Q: The target here is a bacterial acylphosphatase, a small enzyme that cleaves acyl phosphates, and the binder is a small helical protein. Here are the two sequences.
Target: MKKRVHVFYSGRVQGVGFRMMAEETAHTLGVVGWVKNLRDRRVELVAEGEDGTLREFLDALHAGAMKNFIQQVEVSWSNASDTFNEFEIRYS
Starting binder: MNEELKKKLEGMSVEELAEELYKFMMERGEESGESKESVLEALKKGISDPKSRKSYIELMARLNA

Co-folded model of the target and the binder:
């Protein structure tokens, strides 16, 4: 059964390539959804896929280049909406 | 993977690599409203960690393949 994860990242997470890293990682693993910068300087991410794949996605993203920029992670899990067919960077 | 670019990037100083990464990000529309100086400072700190450095180099080499 496909799941959804909704994540908020705090720290020095904007301007350091976070969204590009998330997009590349998602494309490599076959995860769909989106990532965007928030006006309050956080990064918001929504991802959908199989439970194990989503856990691998988050592990890879959190252990890579973004590790030292992330100060806080807020994660919420739910069932997939099944409304996404790609992973995209959002700008608004 | 652009292996030739990857090899070149692996040989750069922290300062050189931060500049290359900054250019790469700007070419791809990565913006945060931060000054170039602020972004470079953050990138230099990030690429001083060997695992983070590797991740950035691989990102650039994959997307410039």
């Amino acid at each position: 059964m496909k799941k959804r994860v909704h994540v908020f990242y705090s720290g020095r997470v904007q301007g350091v390539g976070f969204r590009m890293m998330a997009e590349e990682t998602a494309h490599t693993l076959g995860v769909v959804g989106w990532v965007k910068n928030l006006r309050d300087r956080r990064v918001e991410l929504v991802a959908e896929g199989e439970d194990g794949t989503l856990r691998e996605f988050l592990d890879a993203l959190h252990a890579g280049a973004m590790k030292n920029f992330i100060q806080q992670v807020e994660v919420s899990w739910s069932n997939a909406s099944d409304t996404f067919n790609e992973f995209e960077i959002r700008y608004s | 993977m652009n292996e030739e670019l990857k090899k070149k990037l692996e040989g750069m100083s922290v300062e050189e690599l931060a500049e290359e990464l900054y250019k790469f990000m700007m070419e791809r529309g990565e913006e945060s409203g931060e000054s170039k100086e602020s972004v470079l400072e953050a990138l230099k700190k990030g690429i001083s960690d060997p695992k983070s450095r590797k991740s950035y180099i691989e990102l650039m080499a994959r997307l410039n393949a």
How does the starting design sit?

A: First, a caution: every structure and every outcome here is computed, not measured, so each effect on binding is only a model's prediction. In the modelled pose, the binder lays helices 2, 3 and 4, plus the loop after helix 2, against the target. Phe24, Met25 and Arg28 on helix 2 lean on the target's Met20. In the loop, Glu30 forms a salt bridge with the target's Arg19. Leu43 on helix 3 packs against Val16. On helix 4, Ser52 and Ser55 rest on Ala65, Leu59 covers Met20 and Met21, and Tyr56 packs on Met21, Ala65 and Met66 while its side chain hydrogen-bonds to Val16's backbone. This is the first baseline.

Q: The first step works on helix 4, with Ser55Phe and Tyr56Ser together. What happens?

A: The pair is expected to hurt, and by a wide margin, so the baseline stays. Ser55 is a small residue on Ala65, and Tyr56 is the packing and hydrogen-bonding residue just described. The model finds no dependable placement for the variant, so its new contacts can't be read. A likely factor is size: serine is too small to replace tyrosine's packing.

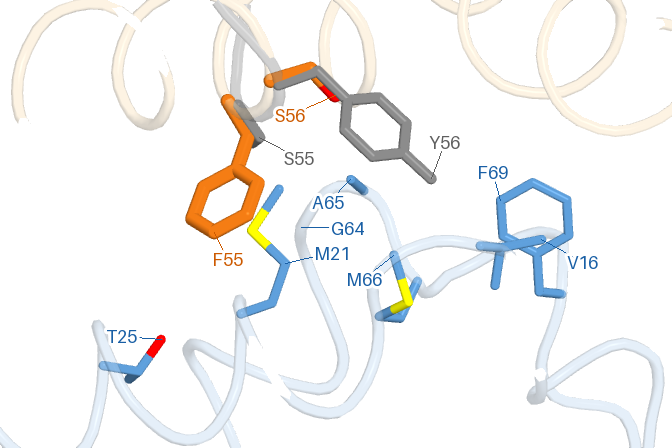
Ser55Phe and Tyr56Ser, with the variant laid onto the earlier design's pose: old side chains gray, new ones orange, and target residues including Val16, Met21, Ala65 and Met66 blue. Throughout, dashed lines are the polar contacts of just the one model drawn; the text counts only contacts that most of the models share.

Q: The next step is also on helix 4: Ser52Thr with Ser55Thr.

A: This one is less likely to bind, by the model, and the baseline is kept. Both serines pack on Ala65. Thr55 still does, and adds Met21, but Thr52 makes only marginal contact. Elsewhere, Glu30 moves off Met20 towards Gly15 and Gly17, and Tyr56 loses Ala65. Perhaps the extra bulk of threonine is unwelcome against this surface, though the pair can't say at which position.

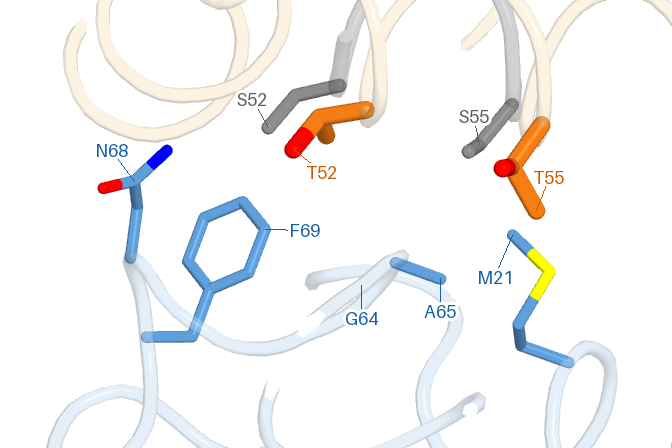
Ser52Thr and Ser55Thr beside the target's Met21, Gly64, Ala65, Asn68 and Phe69.

Q: Now two charge changes: Glu30Lys in the loop and Ala42Glu on helix 3.

A: By the score, the variant is far inferior, and the baseline is unchanged. Glu30 pairs with Arg19 and packs on Met20; Ala42 packs on Arg12. No trustworthy pose emerges for the variant. Lysine at 30 would put positive charge where Arg19 had a negative partner, which probably contributes, but the effect of Glu42 can't be separated.

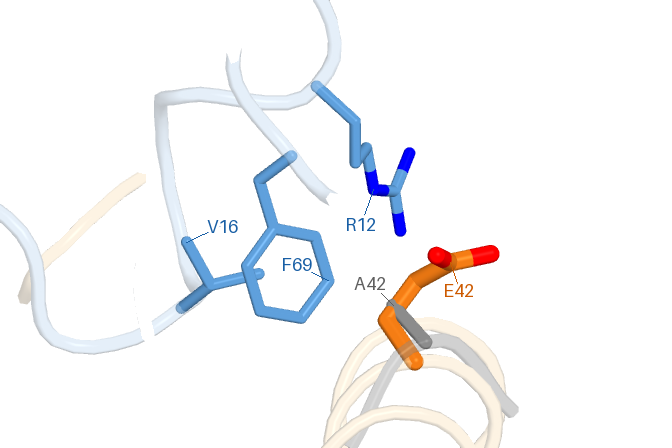
Ala42Glu near the target's Arg12, Val16 and Phe69.

Q: What about Val39Leu on helix 3 with Leu63Phe on helix 4?

A: It is expected to hurt, so it isn't carried forward. Val39 only grazes Arg12 and Gly15, while Leu39 packs on Gly15. Leu63 grazes Glu24, and Phe63 has no steady contact. Met25 also gains Gly17, and Glu34 gains a salt bridge with Arg41. These contacts don't explain the worse result.

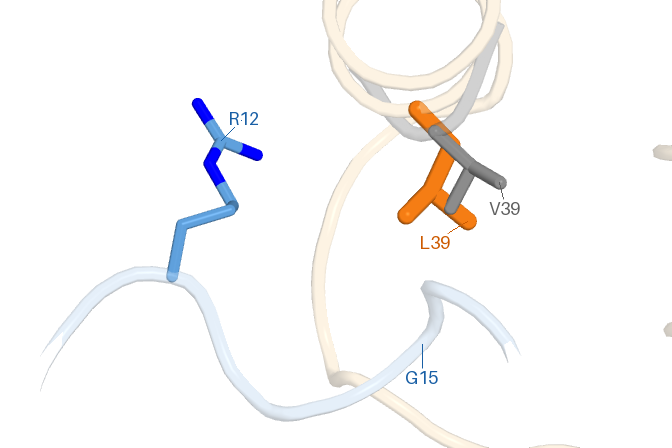
Val39Leu beside the target's Arg12 and Gly15.

Q: Back to helix 4, with Ser52Arg and Tyr56Lys.

A: The model rates this pair much less likely to bind, and the baseline holds. Ser52's packing on Ala65 and Tyr56's packing and hydrogen bond are both put at risk, and the variant has no reliable pose to show what replaces them. Two added positive charges near the target's Lys67 may be part of the problem.

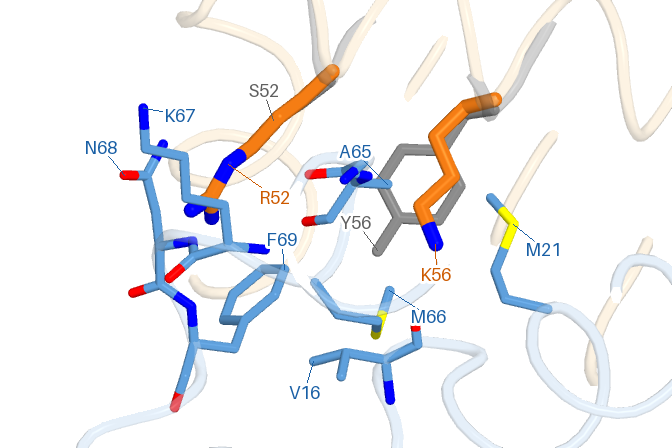
Ser52Arg and Tyr56Lys, with the variant laid onto the earlier design's pose, near target residues including Val16, Met21, Ala65 and Lys67.

Q: The following step is in the loop: Glu31Leu and Glu34Asp.

A: Together they are superior by the score, and they become the new baseline. Glu31's backbone hydrogen bond to Arg19 goes, leaving Leu31 only grazing that residue, but Glu30's backbone now bonds to Arg19 and Glu30 also hydrogen-bonds to Tyr91. Glu34 hardly met Arg12; Asp34 forms salt bridges with both Arg12 and Arg41. That paired opposite charge is a plausible reason for the gain, though Leu31 may share in it.

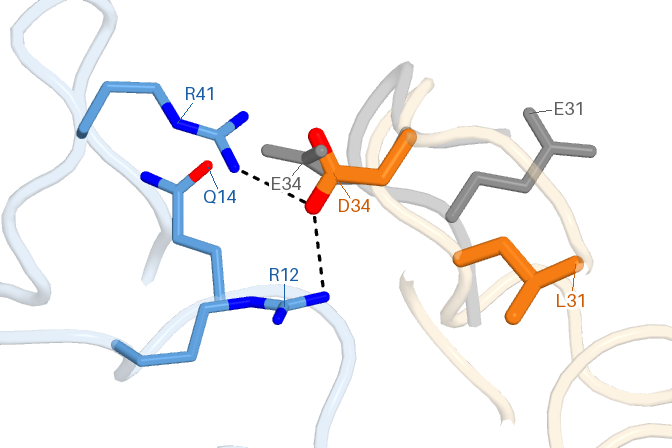
Glu31Leu and Glu34Asp near the target's Arg12, Gln14 and Arg41.

Q: On that baseline, Glu30Gln and Ser32Gly, both in the loop.

A: The model sees practically no difference, so the baseline stays. Gln30 loses the salt bridge with Arg19 but still hydrogen-bonds to Arg19 and Tyr91 and packs on Met20. Ser32 packs on Gln14 and its backbone bonds to Arg41; Gly32 has no steady contact. Glutamine's polarity may make up for part of the lost charge.

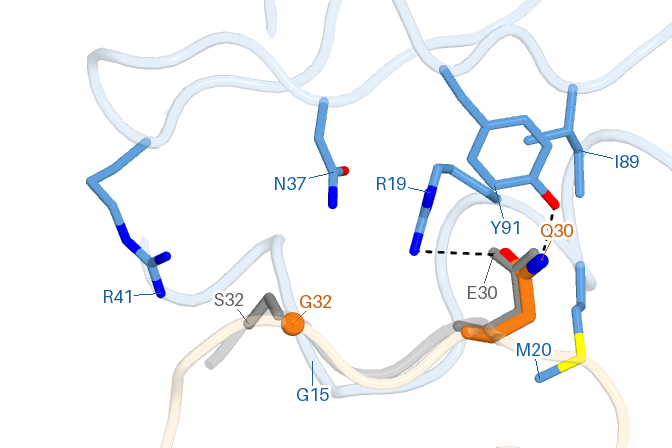
Glu30Gln and Ser32Gly beside target residues including Arg19, Met20, Arg41 and Tyr91.

Q: Next, Asp34Tyr in the loop with Ala42Leu on helix 3.

A: A large loss is predicted, and nothing is carried forward. Tyr34 packs on Arg41 but gives up the salt bridges with Arg12 and Arg41. Leu42 packs on Arg12, Val16 and Phe69, which Ala42 merely brushed. Glu30's backbone bond to Arg19 and Ser55's packing on Ala65 also vanish. Losing the negative charge at 34 probably matters, although Leu42 could be at fault too.

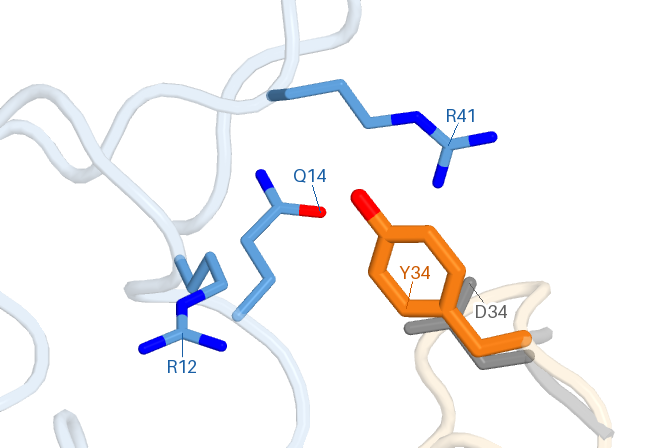
Asp34Tyr beside the target's Arg12, Gln14 and Arg41.

Q: Then helix 2: Phe24Asp and Arg28Met.

A: The variant is far less likely to bind, by the model, leaving the baseline as it was. Phe24 packs on Met20, whereas Asp24 has no steady contact; Met28 packs on Met20 just as Arg28 did. Glu30 shifts towards Gly15 and Gly17, losing its bonds to Arg19's side of the site and to Tyr91. A charged aspartate is a poor match for greasy Met20, a possible cause.

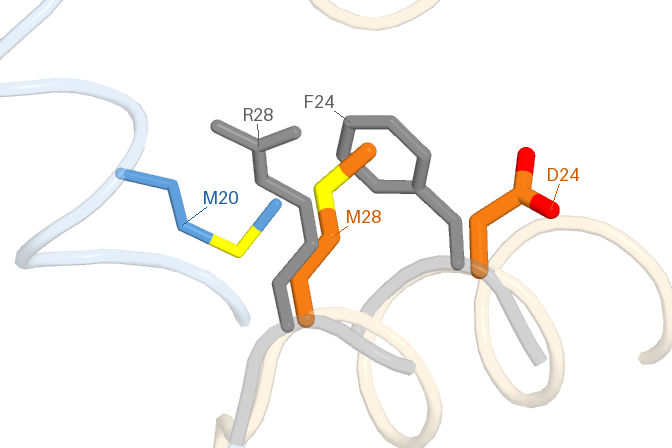
Phe24Asp and Arg28Met beside the target's Met20.

Q: How about Ala42Pro on helix 3 and Tyr56Trp on helix 4?

A: Expected to hurt badly; the baseline remains. Pro42 packs on Phe69. Trp56 keeps Met21 and Met66, adds Gly17, and swaps the hydrogen bond to Val16's backbone for one to Ala65's. Met25 loses Gly15 and Met20, and Glu30 loses its backbone bond to Arg19. Proline generally fits poorly inside a helix, which may count here, but Trp56 is not cleared.

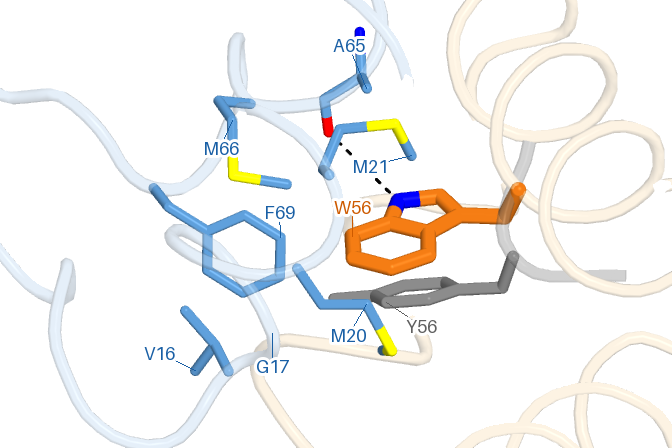
Tyr56Trp near target residues including Val16, Gly17, Met21, Ala65 and Met66.

Q: Phe24Asn on helix 2 with Val39Thr on helix 3?

A: This pair is expected to help, and it forms the new baseline. Yet Asn24 only skims Met20, where Phe24 packed, and Thr39 touches Arg12 and Gly15 as lightly as Val39 did. The contacts don't account for the gain, nor do they show which substitution brings it.

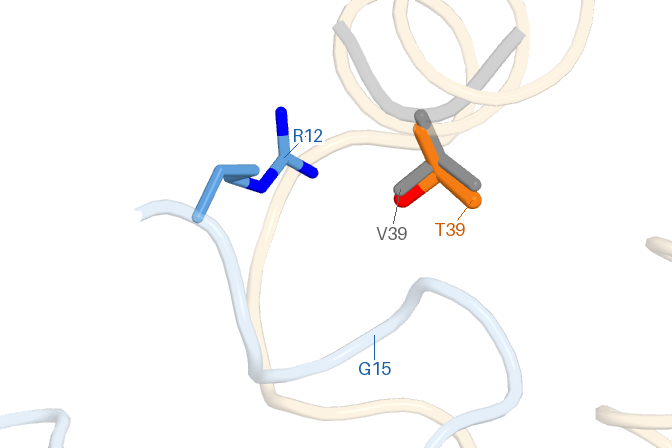
Val39Thr beside the target's Arg12 and Gly15.

Q: Building on that, Met25Leu on helix 2 and Glu30Phe in the loop.

A: The model again finds the variant more likely to bind, and it becomes the baseline. Leu25 keeps Val16 but drops Gly15 and Met20. Phe30 gives up Glu30's salt bridge and hydrogen bonds, yet packs on Arg19, Met20 and Ile89. Asp34 now also packs on Arg12, and Ser38's backbone and Thr39 both hydrogen-bond to Arg12. A large greasy ring plausibly suits Met20 and Ile89, but Leu25 may contribute.

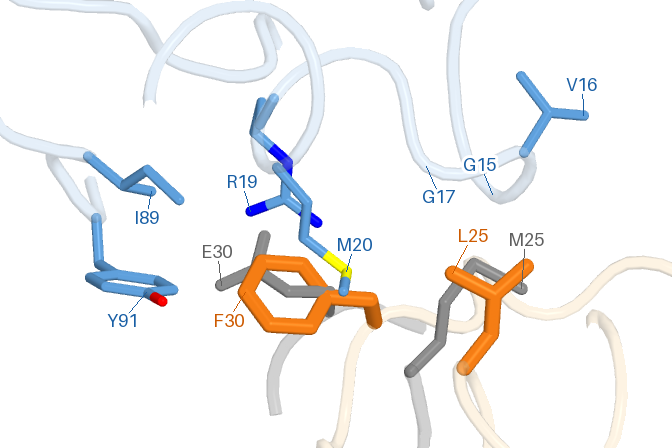
Met25Leu and Glu30Phe among target residues including Val16, Arg19, Met20 and Ile89.

Q: Now Leu43Thr on helix 3 and Leu63Ser on helix 4.

A: By the score this is far inferior, so the baseline stands. Leu43 packs on Val16 and Phe69; Thr43 hardly reaches either. Leu63 only brushed Met20, and Ser63 has no steady contact. Threonine's smaller, more polar side chain probably serves this greasy spot less well.

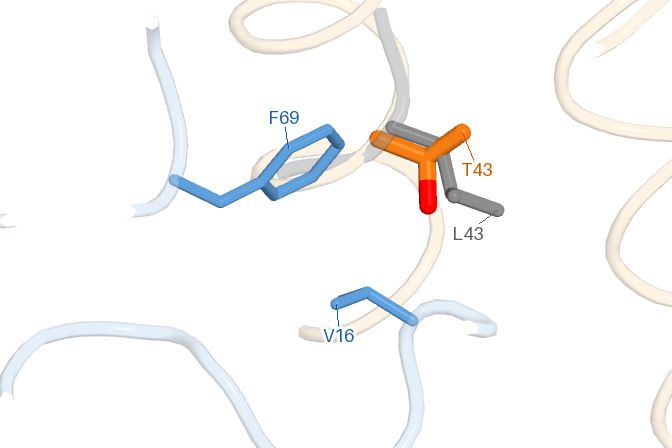
Leu43Thr beside the target's Val16 and Phe69.

Q: Phe30Lys in the loop, with Gly46Val on helix 3?

A: A steep drop is predicted, and the baseline is kept. Lys30 still packs on Met20 and hydrogen-bonds to Tyr91, but loses Arg19 and Ile89. Val46 packs on Asn68 and Phe69, which Gly46 just grazed, while Lys45, Asp49 and Lys51 lose their contacts with Asn68, Lys67 and Gly64. Positive charge near Arg19 may be one cause; Val46 may be another.

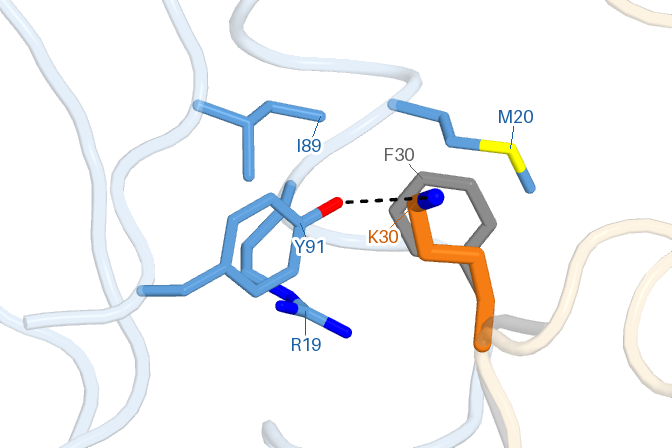
Phe30Lys beside the target's Arg19, Met20, Ile89 and Tyr91.

Q: And Phe30Leu with Ser32Arg, both in the loop?

A: This is much less likely to bind, by the model, and is set aside. Leu30 still packs on Met20 and Ile89, adds Tyr91, and its backbone bonds to Arg19. Arg32 packs on Gln14 and Arg41, but Ser32's backbone bond to Arg41 is gone. Thr39 and Lys45 lose their hydrogen bonds as well. Like charges at Arg32 and Arg41 are a likely drawback.

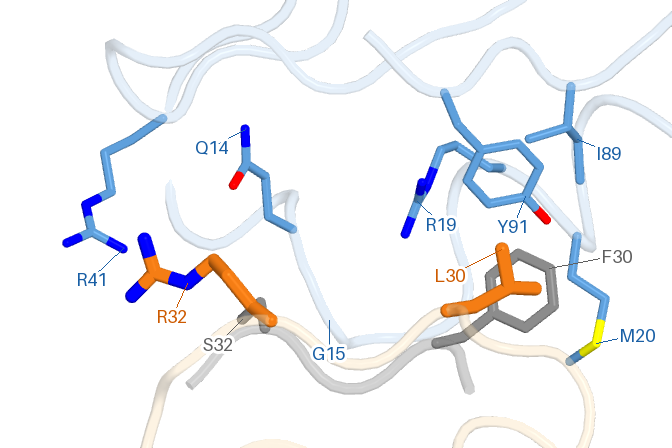
Phe30Leu and Ser32Arg near target residues including Gln14, Arg19, Met20 and Arg41.

Q: Asp49Leu, in the loop before helix 4, and Lys51Ile at that helix's start?

A: Expected to hurt a great deal, so the baseline doesn't move. Asp49 forms a salt bridge with the target's Lys67, which Leu49 cannot; it only skims Gly64. Lys51 packs on Gly64, and Ile51 finds no steady contact. The lost opposite charge is a reasonable explanation, with Ile51's share unknown.

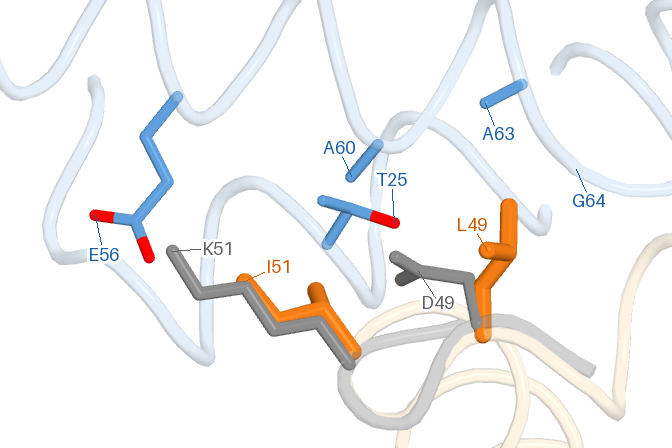
Asp49Leu and Lys51Ile, with the old binder laid onto the new pose, near target residues including Glu56, Ala63 and Gly64.

Q: The loop again: Phe30His and Leu31Glu.

A: The score puts it far below the baseline, which is retained. His30 keeps the packing on Arg19, Met20 and Ile89 and adds hydrogen bonds to Arg19 and Tyr91. Glu31 only grazes Arg19 and Asn37. Lys45, Asp49 and Lys51 lose their target contacts, but nothing at the changed positions explains so large a fall.

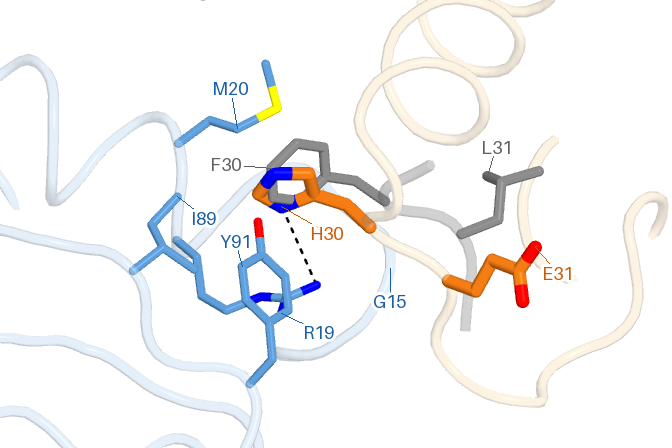
Phe30His and Leu31Glu beside the target's Gly15, Arg19, Met20, Ile89 and Tyr91.

Q: Last, Ser32Asn in the loop and Ser38Ile on helix 3.

A: The prediction is strongly unfavorable, and the baseline stays. Asn32 packs on Gln14 and Gly15 but loses the backbone bond to Arg41. Ile38 just skims Arg12, losing Ser38's backbone bond; Thr39's bond to Arg12 goes too. Bulkier side chains may disturb this stretch, though the pair doesn't show which matters.

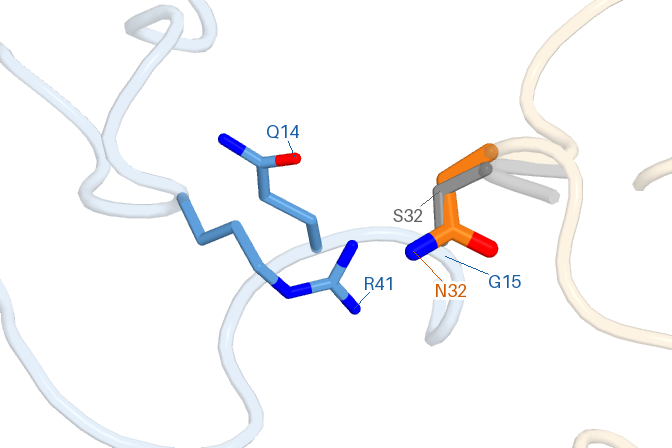
Ser32Asn beside the target's Gln14, Gly15 and Arg41.

Q: So which design is the overall best?

A: It is the baseline set by Met25Leu and Glu30Phe, which also carries Glu31Leu, Glu34Asp, Phe24Asn and Val39Thr. By the model, it is far more likely to bind than the starting design.
Final binder: MNEELKKKLEGMSVEELAEELYKNLMERGFLSGDSKESTLEALKKGISDPKSRKSYIELMARLNA

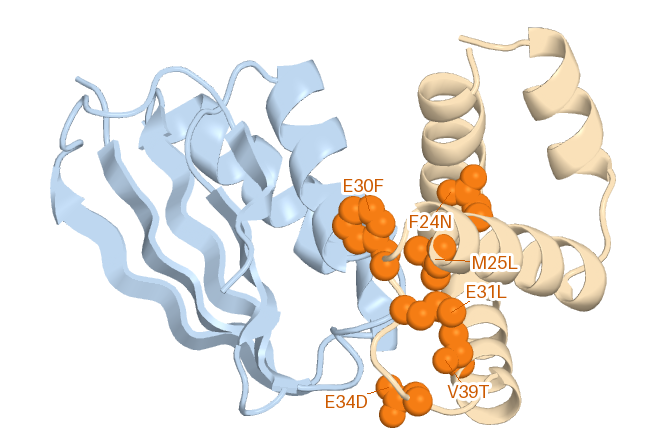
The whole final complex, target pale blue and binder pale orange, with the side chains that differ from the start shown as orange spheres.

Q: What does this target want from a binder?

A: The predictions favor greasy side chains for its greasy surface and acids for its positive residues. Phe30 covers Met20 and Ile89; lysine, leucine and histidine there all came in much weaker pairs. Leu43 serves Val16 and Phe69, and Leu59, never varied, covers Met20 and Met21. Tyr56 looks hard to replace, since serine, lysine and tryptophan each appeared in a heavily penalized pair.

For charge, Asp34 answers Arg12 and Arg41, and Asp49 answers Lys67. Added positive charge at 30, 32 or 52 is best avoided. Small residues are favored at 42, 52 and 55, where every larger choice tried came with a loss. Position 24 tolerates Asn, despite its lighter contact, but Asp fared badly alongside Arg28Met. Because substitutions came in pairs, each of these lessons is a lead to test singly, not a settled rule.